The target is the murein hydrolase activator NlpD from Gammaproteobacteria, or possibly one domain of it: MKPASGSQVGWRWPARGPLISTFRPKDPLRKGVDIAGQKGDSVLAAANGTVIYAGSALRGYGKLLIVKHNEEYLSAYAHNHKLLVKEGSEVKAGQRIAELGSSGTDRNKLHFEIRRNGQPVDPLAYLPRNP

The starting binder is a nanobody of 124 residues: QVQLVESGGGLVQAGGSLKVSCAASGRTLRYYVMAWFRQAPGKEREFVSGIDFTGSTLYADSVKGRFTISRDNTKNTVSLQMDSLKPEDTAVYYCAAEDGGLWSGTDPSYFDYWGQGTQVTVSS

Modelled complex:
């Protein structure tokens, strides 16, 4: 198990669609990005990793996946309609892991977070410039 | 709806150790960010340590290497083991909980529920 930096994780966009919300470090509702979509659209793993949570027990996230990429980084994929992978699953970047939905929110969207050592960071600093 | 009760505070000599614990009633702490804050007389309440749903821990610089936070979901408690205590650690220690399970940050305003506090006094 080797520690890796954010530049070594190989981040990809987890969904296609317009950004409708961006990161703001002091707003508890703005801890990632929101990407608009339609119910059933593919939600893709943003990097290789292991699913460490698949469920709906965290208030405000709806149906949620958390993927651990290394000792430093994890990512979260919220508001899904359907989860396609389970806790303990290994996933590859670009793999379809969920169907986009509106669980726990008021519209169809993906809420996506990158967390460094548990703390939210701006996903736009990590995701490729070109969608 | 979550009530938090701290215990384990007391008087200890510098260099000593103390463990404070926080027990919850009403709901399981498993899905919360749990944190300890402290407030000394005449000072602002400050973050000490916290642990989120995933087990990620954070420590204020002033306590790193001396304090260890842990969570026991079976007992519905969170604890702070405080070693190598200094007179500067004297404060009322507060347990706090943030609904949602993943960190928003360390500012007290992010935390939804608070205990009444337990006094820790470190004599020189």
């Amino acid at each position: 198990m080797k520690p890796a930096s954010g530049s070594q994780v190989g981040w990809r966009w987890p969904a296609r669609g317009p950004l409708i919300s961006t990161f703001r470090p002091k707003d508890p509702l703005r801890k990632g990005v929101d990407i608009a979509g339609q119910k059933g659209d593919s939600v893709l793993a943003a990097a290789n990793g292991t699913v460490i949570y698949a469920g709906s027990a965290l208030r405000g996230y709806g149906k949620l996946l958390i993927v651990k990429h290394n000792e430093e980084y994890l990512s979260a994929y919220a508001h899904n309609h359907k989860l396609l992978v389970k806790e303990g699953s290994e996933v590859k970047a670009g793999q379809r892991i969920a169907e986009l939905g509106s669980s726990g929110t008021d519209r169809n969207k993906l809420h996506f977070e990158i967390r460094r050592n548990g703390q939210p960071v701006d996903p736009l600093a990590y995701l490729p410039r070109n969608p | 709806q979550v009530q938090l009760v701290e215990s384990g505070g007391g008087l200890v000599q510098a260099g000593g150790s103390l463990k404070v614990s926080c027990a919850a009633s009403g709901r399981t702490l498993r899905y919360y960010v749990m944190a300890w804050f402290r407030q000394a007389p005449g000072k602002e309440r400050e973050f000490v340590s916290g642990i989120d749903f995933t087990g990620s821990t954070l420590y204020a610089d002033s306590v790193k290497g001396r304090f260890t936070i842990s969570r026991d979901n079976t007992k519905n408690t969170v604890s702070l083991q405080m070693d190598s205590l200094k007179p500067e650690d004297t404060a009322v220690y507060y347990c706090a909980a943030e609904d949602g399970g993943l960190w928003s940050g360390t500012d007290p305003s992010y935390f939804d529920y608070w205990g009444q506090g337990t006094q820790v006094t470190v004599s020189s």

The target's site combines strands carrying Ile52, Tyr53, Ile66, Leu74 and Arg115 with loops carrying Pro28, Lys31, Ala57 to Tyr61, and Asn117 to Pro120. All three nanobody CDRs reach it. Numbering runs sequentially along each chain and follows no antibody scheme. Every structure and binding effect here is computed, not measured. Each round mutates the best design so far, called the parent.

The first round makes G101A in CDR3, where the binder's Gly101 only grazes the target's Leu58. The mutation sharply lowers predicted affinity. Alanine also just grazes Leu58, and contacts are gained elsewhere, so they do not explain the loss. The loop may need a backbone shape that glycine adopts most easily.

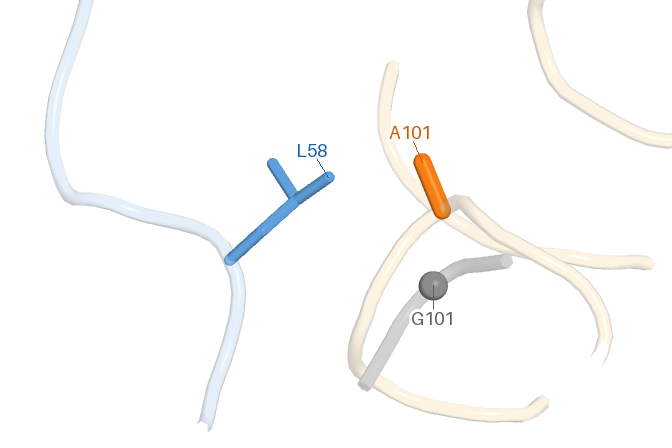
G101A beside the target's Leu58, with the old side chain in gray, the new in orange and target residues in blue. Here and below, any dashes link polar atoms that lie close in one sampled model; the discussion ignores those that don't recur across predictions.

Next, Y110L replaces a CDR3 tyrosine that rests on the target's Pro28. Predicted binding is improved. Leucine keeps that contact, and the binder's Ser56 gains a hydrogen bond to the backbone of the target's Asn117. A smaller nonpolar group may suit the proline ring and let the binder settle differently. This variant becomes the parent.

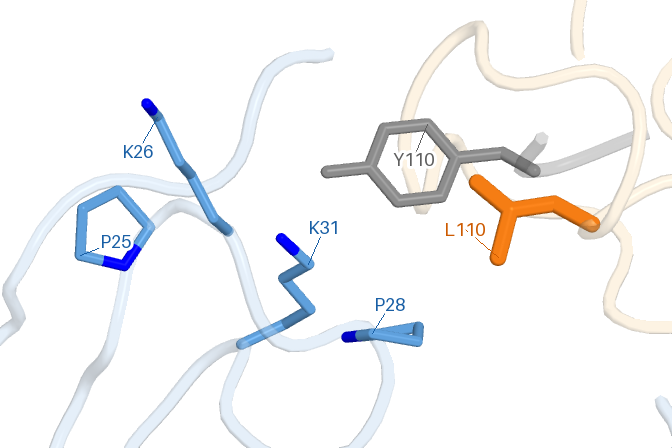
Y110L with the target's Pro25, Lys26, Pro28 and Lys31.

T54F alters a CDR2 threonine lying against the target's Leu74. It yields a looser binder in the model. The new ring reaches Ile52, Tyr53 and Ile66 as well, but the binder's Phe53 loses the target's Ile66. The added bulk probably displaces its neighbor, and the parent stands.

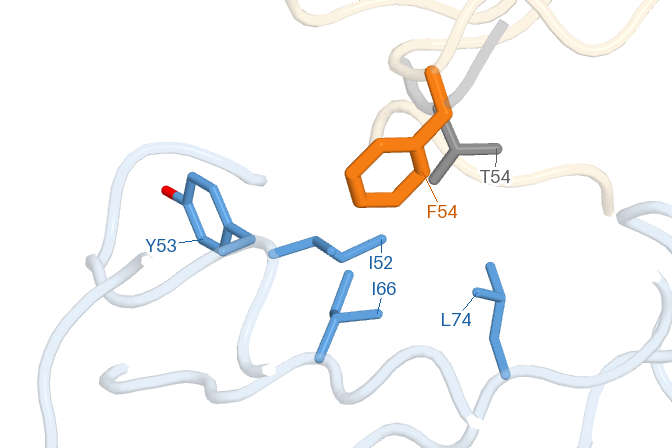
T54F with the target's Ile52, Tyr53, Ile66 and Leu74.

L102W changes the CDR3 leucine nestled among the target's Leu58, Tyr61, Ile66 and Arg115. The modelled interaction loses much strength against the parent. Tryptophan keeps those partners and adds Leu74, but the binder's Thr54 loses Leu74 and Ser56 loses its hydrogen bond. The indole seems too large to fit without disturbing CDR2.

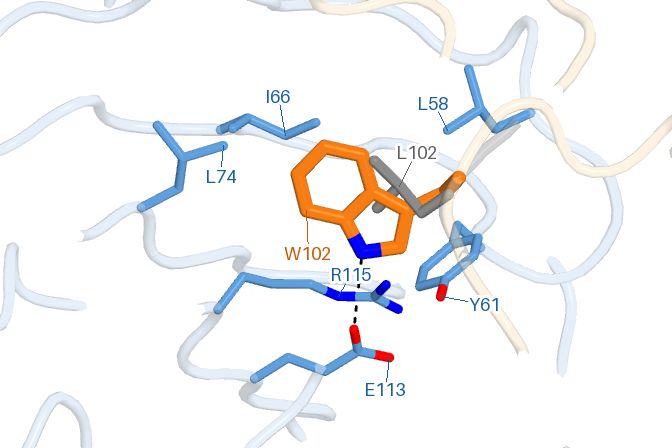
L102W among the target's Leu58, Tyr61, Ile66, Leu74, Glu113 and Arg115.

F53Y adds a hydroxyl to the CDR2 ring that contacts the target's Tyr53, Leu58 and Ile66. The predicted binder is inferior to the parent. Of those partners only Tyr53 remains, suggesting that the polar tip keeps the ring away from the aliphatic side chains.

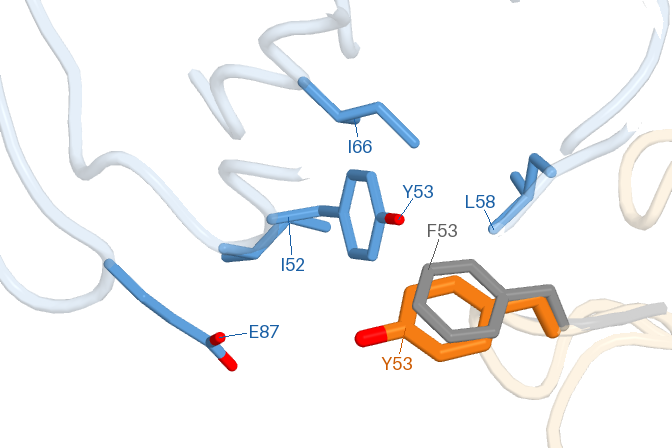
F53Y with the target's Ile52, Tyr53, Leu58, Ile66 and Glu87.

The next round pairs D52T with L110Y. The binder's Asp52, in CDR2, brushes the target's Gly118, while Leu110 sits on Pro28. Computed binding is greatly reduced. Thr52 finds no lasting partner, and Tyr110 keeps Pro28 and hydrogen-bonds to the Lys26 backbone. Meanwhile the binder's Leu102 loses Ile66 and Arg115, and Ser56 loses its hydrogen bond. Tyr110 was less favored earlier, but either mutation could contribute here.

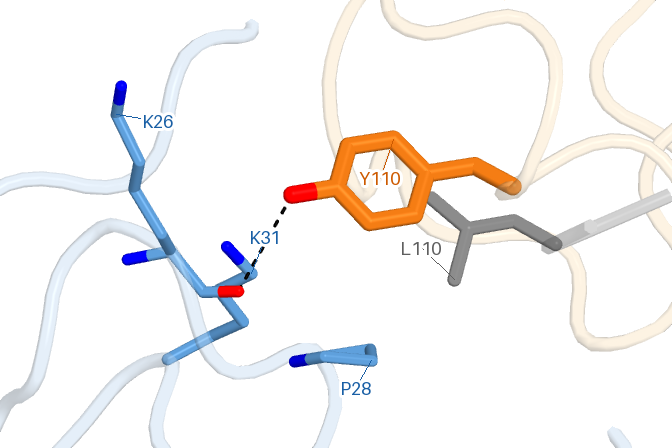
L110Y with the target's Lys26, Pro28 and Lys31.

L58R and L102F come together. The binder's own Leu58, in CDR2, leans on the target's Gln119, and Leu102 occupies its nonpolar pocket. The pair lowers predicted affinity steeply. No reliable bound arrangement emerges, so new contacts cannot be read. Crowding at 102 would agree with the tryptophan result, though the added charge at 58 may be responsible instead.

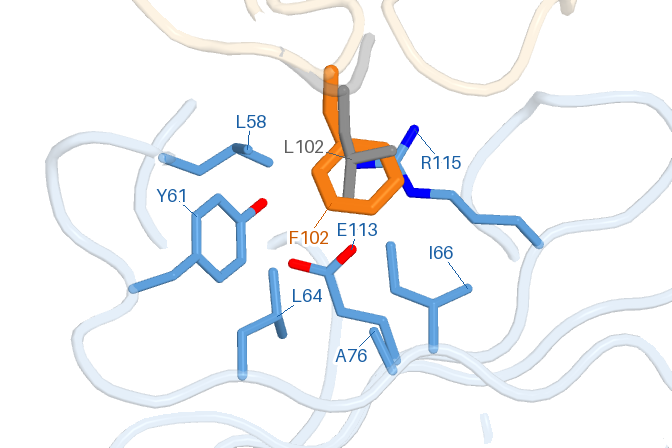
L102F among the target's Leu58, Tyr61, Leu64, Ile66, Ala76, Glu113 and Arg115.

S56L is combined with W103T. The binder's Ser56 bonds to the target's Asn117 backbone, while Trp103, in CDR3, covers Gly118 and Gln119 and makes a backbone hydrogen bond to Arg115. Predicted binding is badly impaired. Leu56 trades its hydrogen bond for contact with Gly118, and Thr103 keeps Arg115 and Gln119 but loses Gly118. The grip on this target loop may weaken, although the two effects cannot be separated.

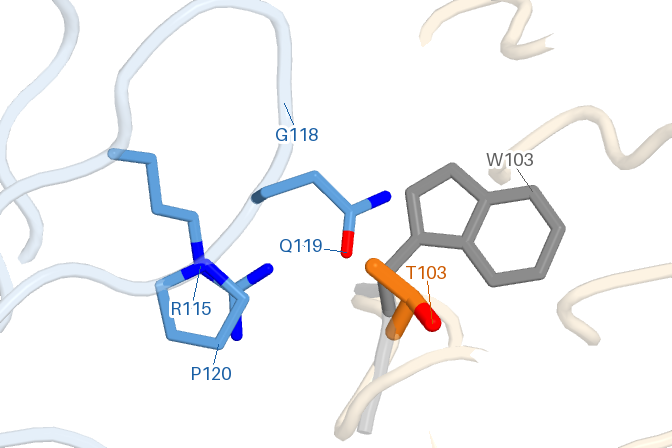
W103T with the target's Arg115, Gly118, Gln119 and Pro120.

S104L replaces the CDR3 serine that forms a backbone hydrogen bond with the target's Lys31. It is predicted to yield a far looser binder. The variant cannot be placed on the target with confidence. Perhaps a bulky nonpolar group fits poorly beside the lysine.

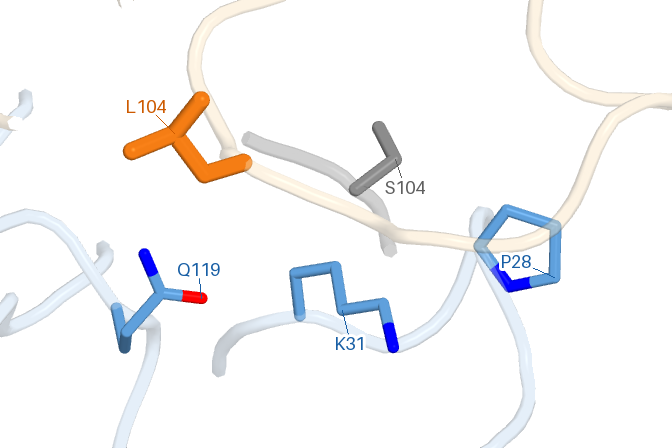
S104L laid onto the parent's pose, near the target's Pro28, Lys31 and Gln119.

G100L adds a side chain where CDR3 skims the target's Leu58, Arg59 and Tyr61. The computed interaction loses considerable strength. Leucine makes no closer contact, while the binder's Asp99 and Leu110 lose their packing on Arg59 and Pro28, and Ser56 loses its hydrogen bond. So much bulk presumably distorts the loop.

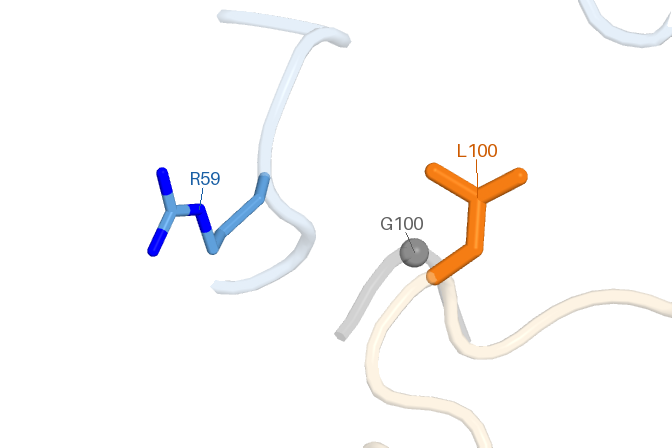
G100L beside the target's Arg59.

S56G removes the CDR2 side chain that bonds to the target's Asn117 backbone. This is expected to make the binder far inferior to the parent. Glycine holds no persistent contact. The missing bond may matter, as may greater flexibility in the loop.

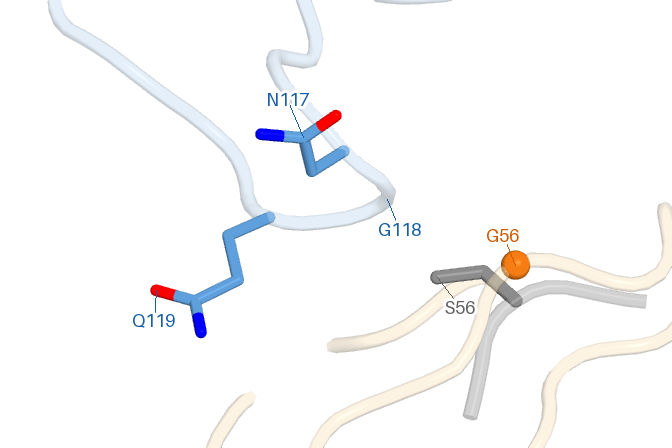
S56G with the target's Asn117, Gly118 and Gln119.

L58F exchanges the binder's leucine against the target's Gln119 for an aromatic ring. Predicted binding is enhanced. Phe58 spans Gly118 and Gln119, plausibly because a flat ring lies well over the backbone that glycine leaves exposed. The binder's Trp103 gives up Gln119 and Ser56 loses its hydrogen bond, so that bond is not indispensable. This variant is the new parent.

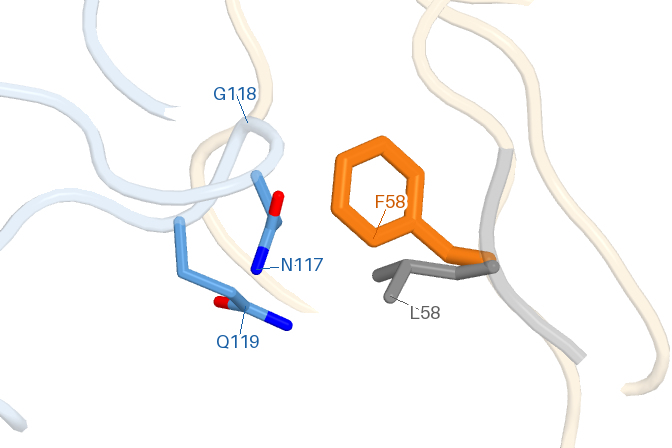
L58F with the target's Asn117, Gly118 and Gln119.

S56Y is paired with G100S. The binder's Ser56 now only brushes the target's Asn117 and Gly118, and Gly100 still skims Leu58, Arg59 and Tyr61. Together the mutations raise predicted affinity. Tyr56 lies against Leu74, Asn117 and Gly118 and hydrogen-bonds to the Glu71 backbone. Ser100 remains peripheral, but the binder's Glu98 gains a salt bridge with Arg59. Tyrosine offers both a broad face and a polar tip, while serine may adjust CDR3. Neither can be credited alone, and both are carried forward.

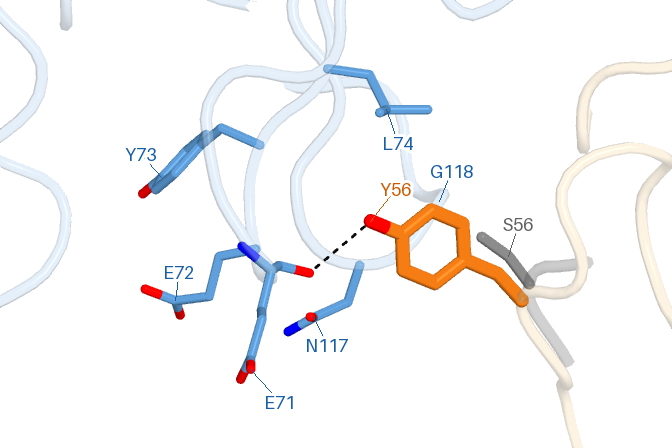
S56Y with the target's Glu71, Glu72, Tyr73, Leu74, Asn117 and Gly118.

G101P and D112E both fall in CDR3, where Gly101 grazes the target's Leu58 and Asp112 forms a salt bridge with Arg59. Modelled binding is strongly impaired. Pro101 reaches Ile66 and Glu112 keeps the bridge. Despite some gains elsewhere, the binder's Tyr31, Phe53 and Tyr56 lose Ala57, Leu58 and Leu74, respectively. Proline's rigid backbone is a plausible cause, but it is not tested alone.

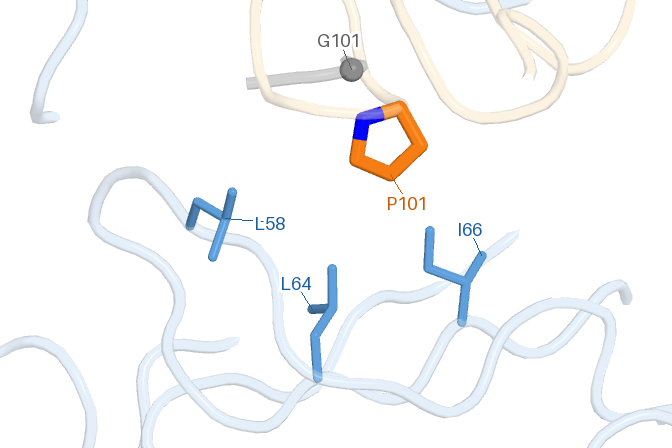
G101P with the target's Leu58, Leu64 and Ile66.

G101D puts a charge at that same glycine beside the target's Leu58. It yields a much looser predicted binder. Asp101 forms a salt bridge with the target's Lys31, but the binder's Glu98 loses its bridge to Arg59 and Leu102 loses Tyr61. Every variant replacing Gly101 fares poorly, which suggests that the loop depends on glycine there.

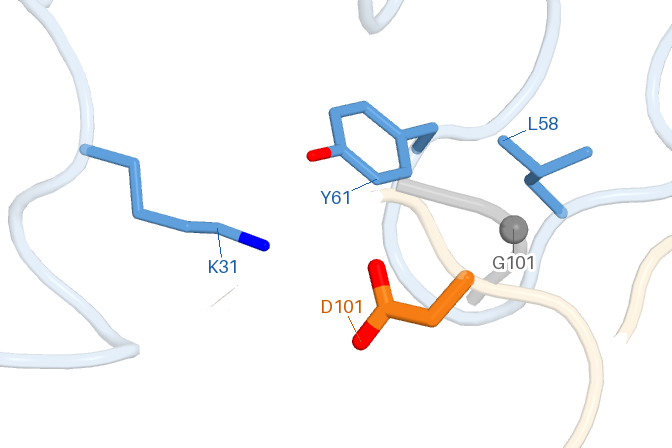
G101D with the target's Lys31, Leu58 and Tyr61.

The best design overall carries S56Y, L58F, G100S and Y110L. It is predicted to bind far better than the starting nanobody, with a confidently modelled interface: QVQLVESGGGLVQAGGSLKVSCAASGRTLRYYVMAWFRQAPGKEREFVSGIDFTGYTFYADSVKGRFTISRDNTKNTVSLQMDSLKPEDTAVYYCAAEDSGLWSGTDPSLFDYWGQGTQVTVSS

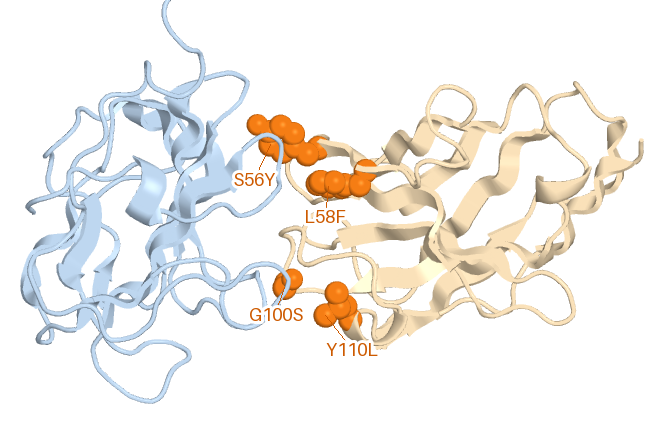
The final complex, with the target in pale blue, the binder in pale orange and the side chains that differ from the start as orange spheres.

Against this target, the predictions favor nonpolar side chains of well-matched size at the center. The binder's Leu102 fits among the target's Leu58, Tyr61, Ile66 and Arg115, with Phe53 alongside, Tyr31 over Tyr53, Ala57 and Leu58, and a compact Thr54 on Leu74. Around the target's Asn117 to Gln119 they favor aromatic rings, namely Phe58 and, as part of a pair, Tyr56. Leucine is preferred to tyrosine at binder position 110, over Pro28.

The polar contacts come largely from CDR3. The acidic Glu98, Asp99 and Asp112 engage the target's Arg59, Trp103 makes a backbone hydrogen bond to Arg115, and a small, polar Ser104 meets Lys31. The predictions favor keeping binder position 100 small and 101 as glycine. They disfavor large rings at 54 and 102, a hydroxyl on the ring at 53, glycine at 56 and leucine at 104, and they suggest that a new contact is seldom worth dislodging its neighbors.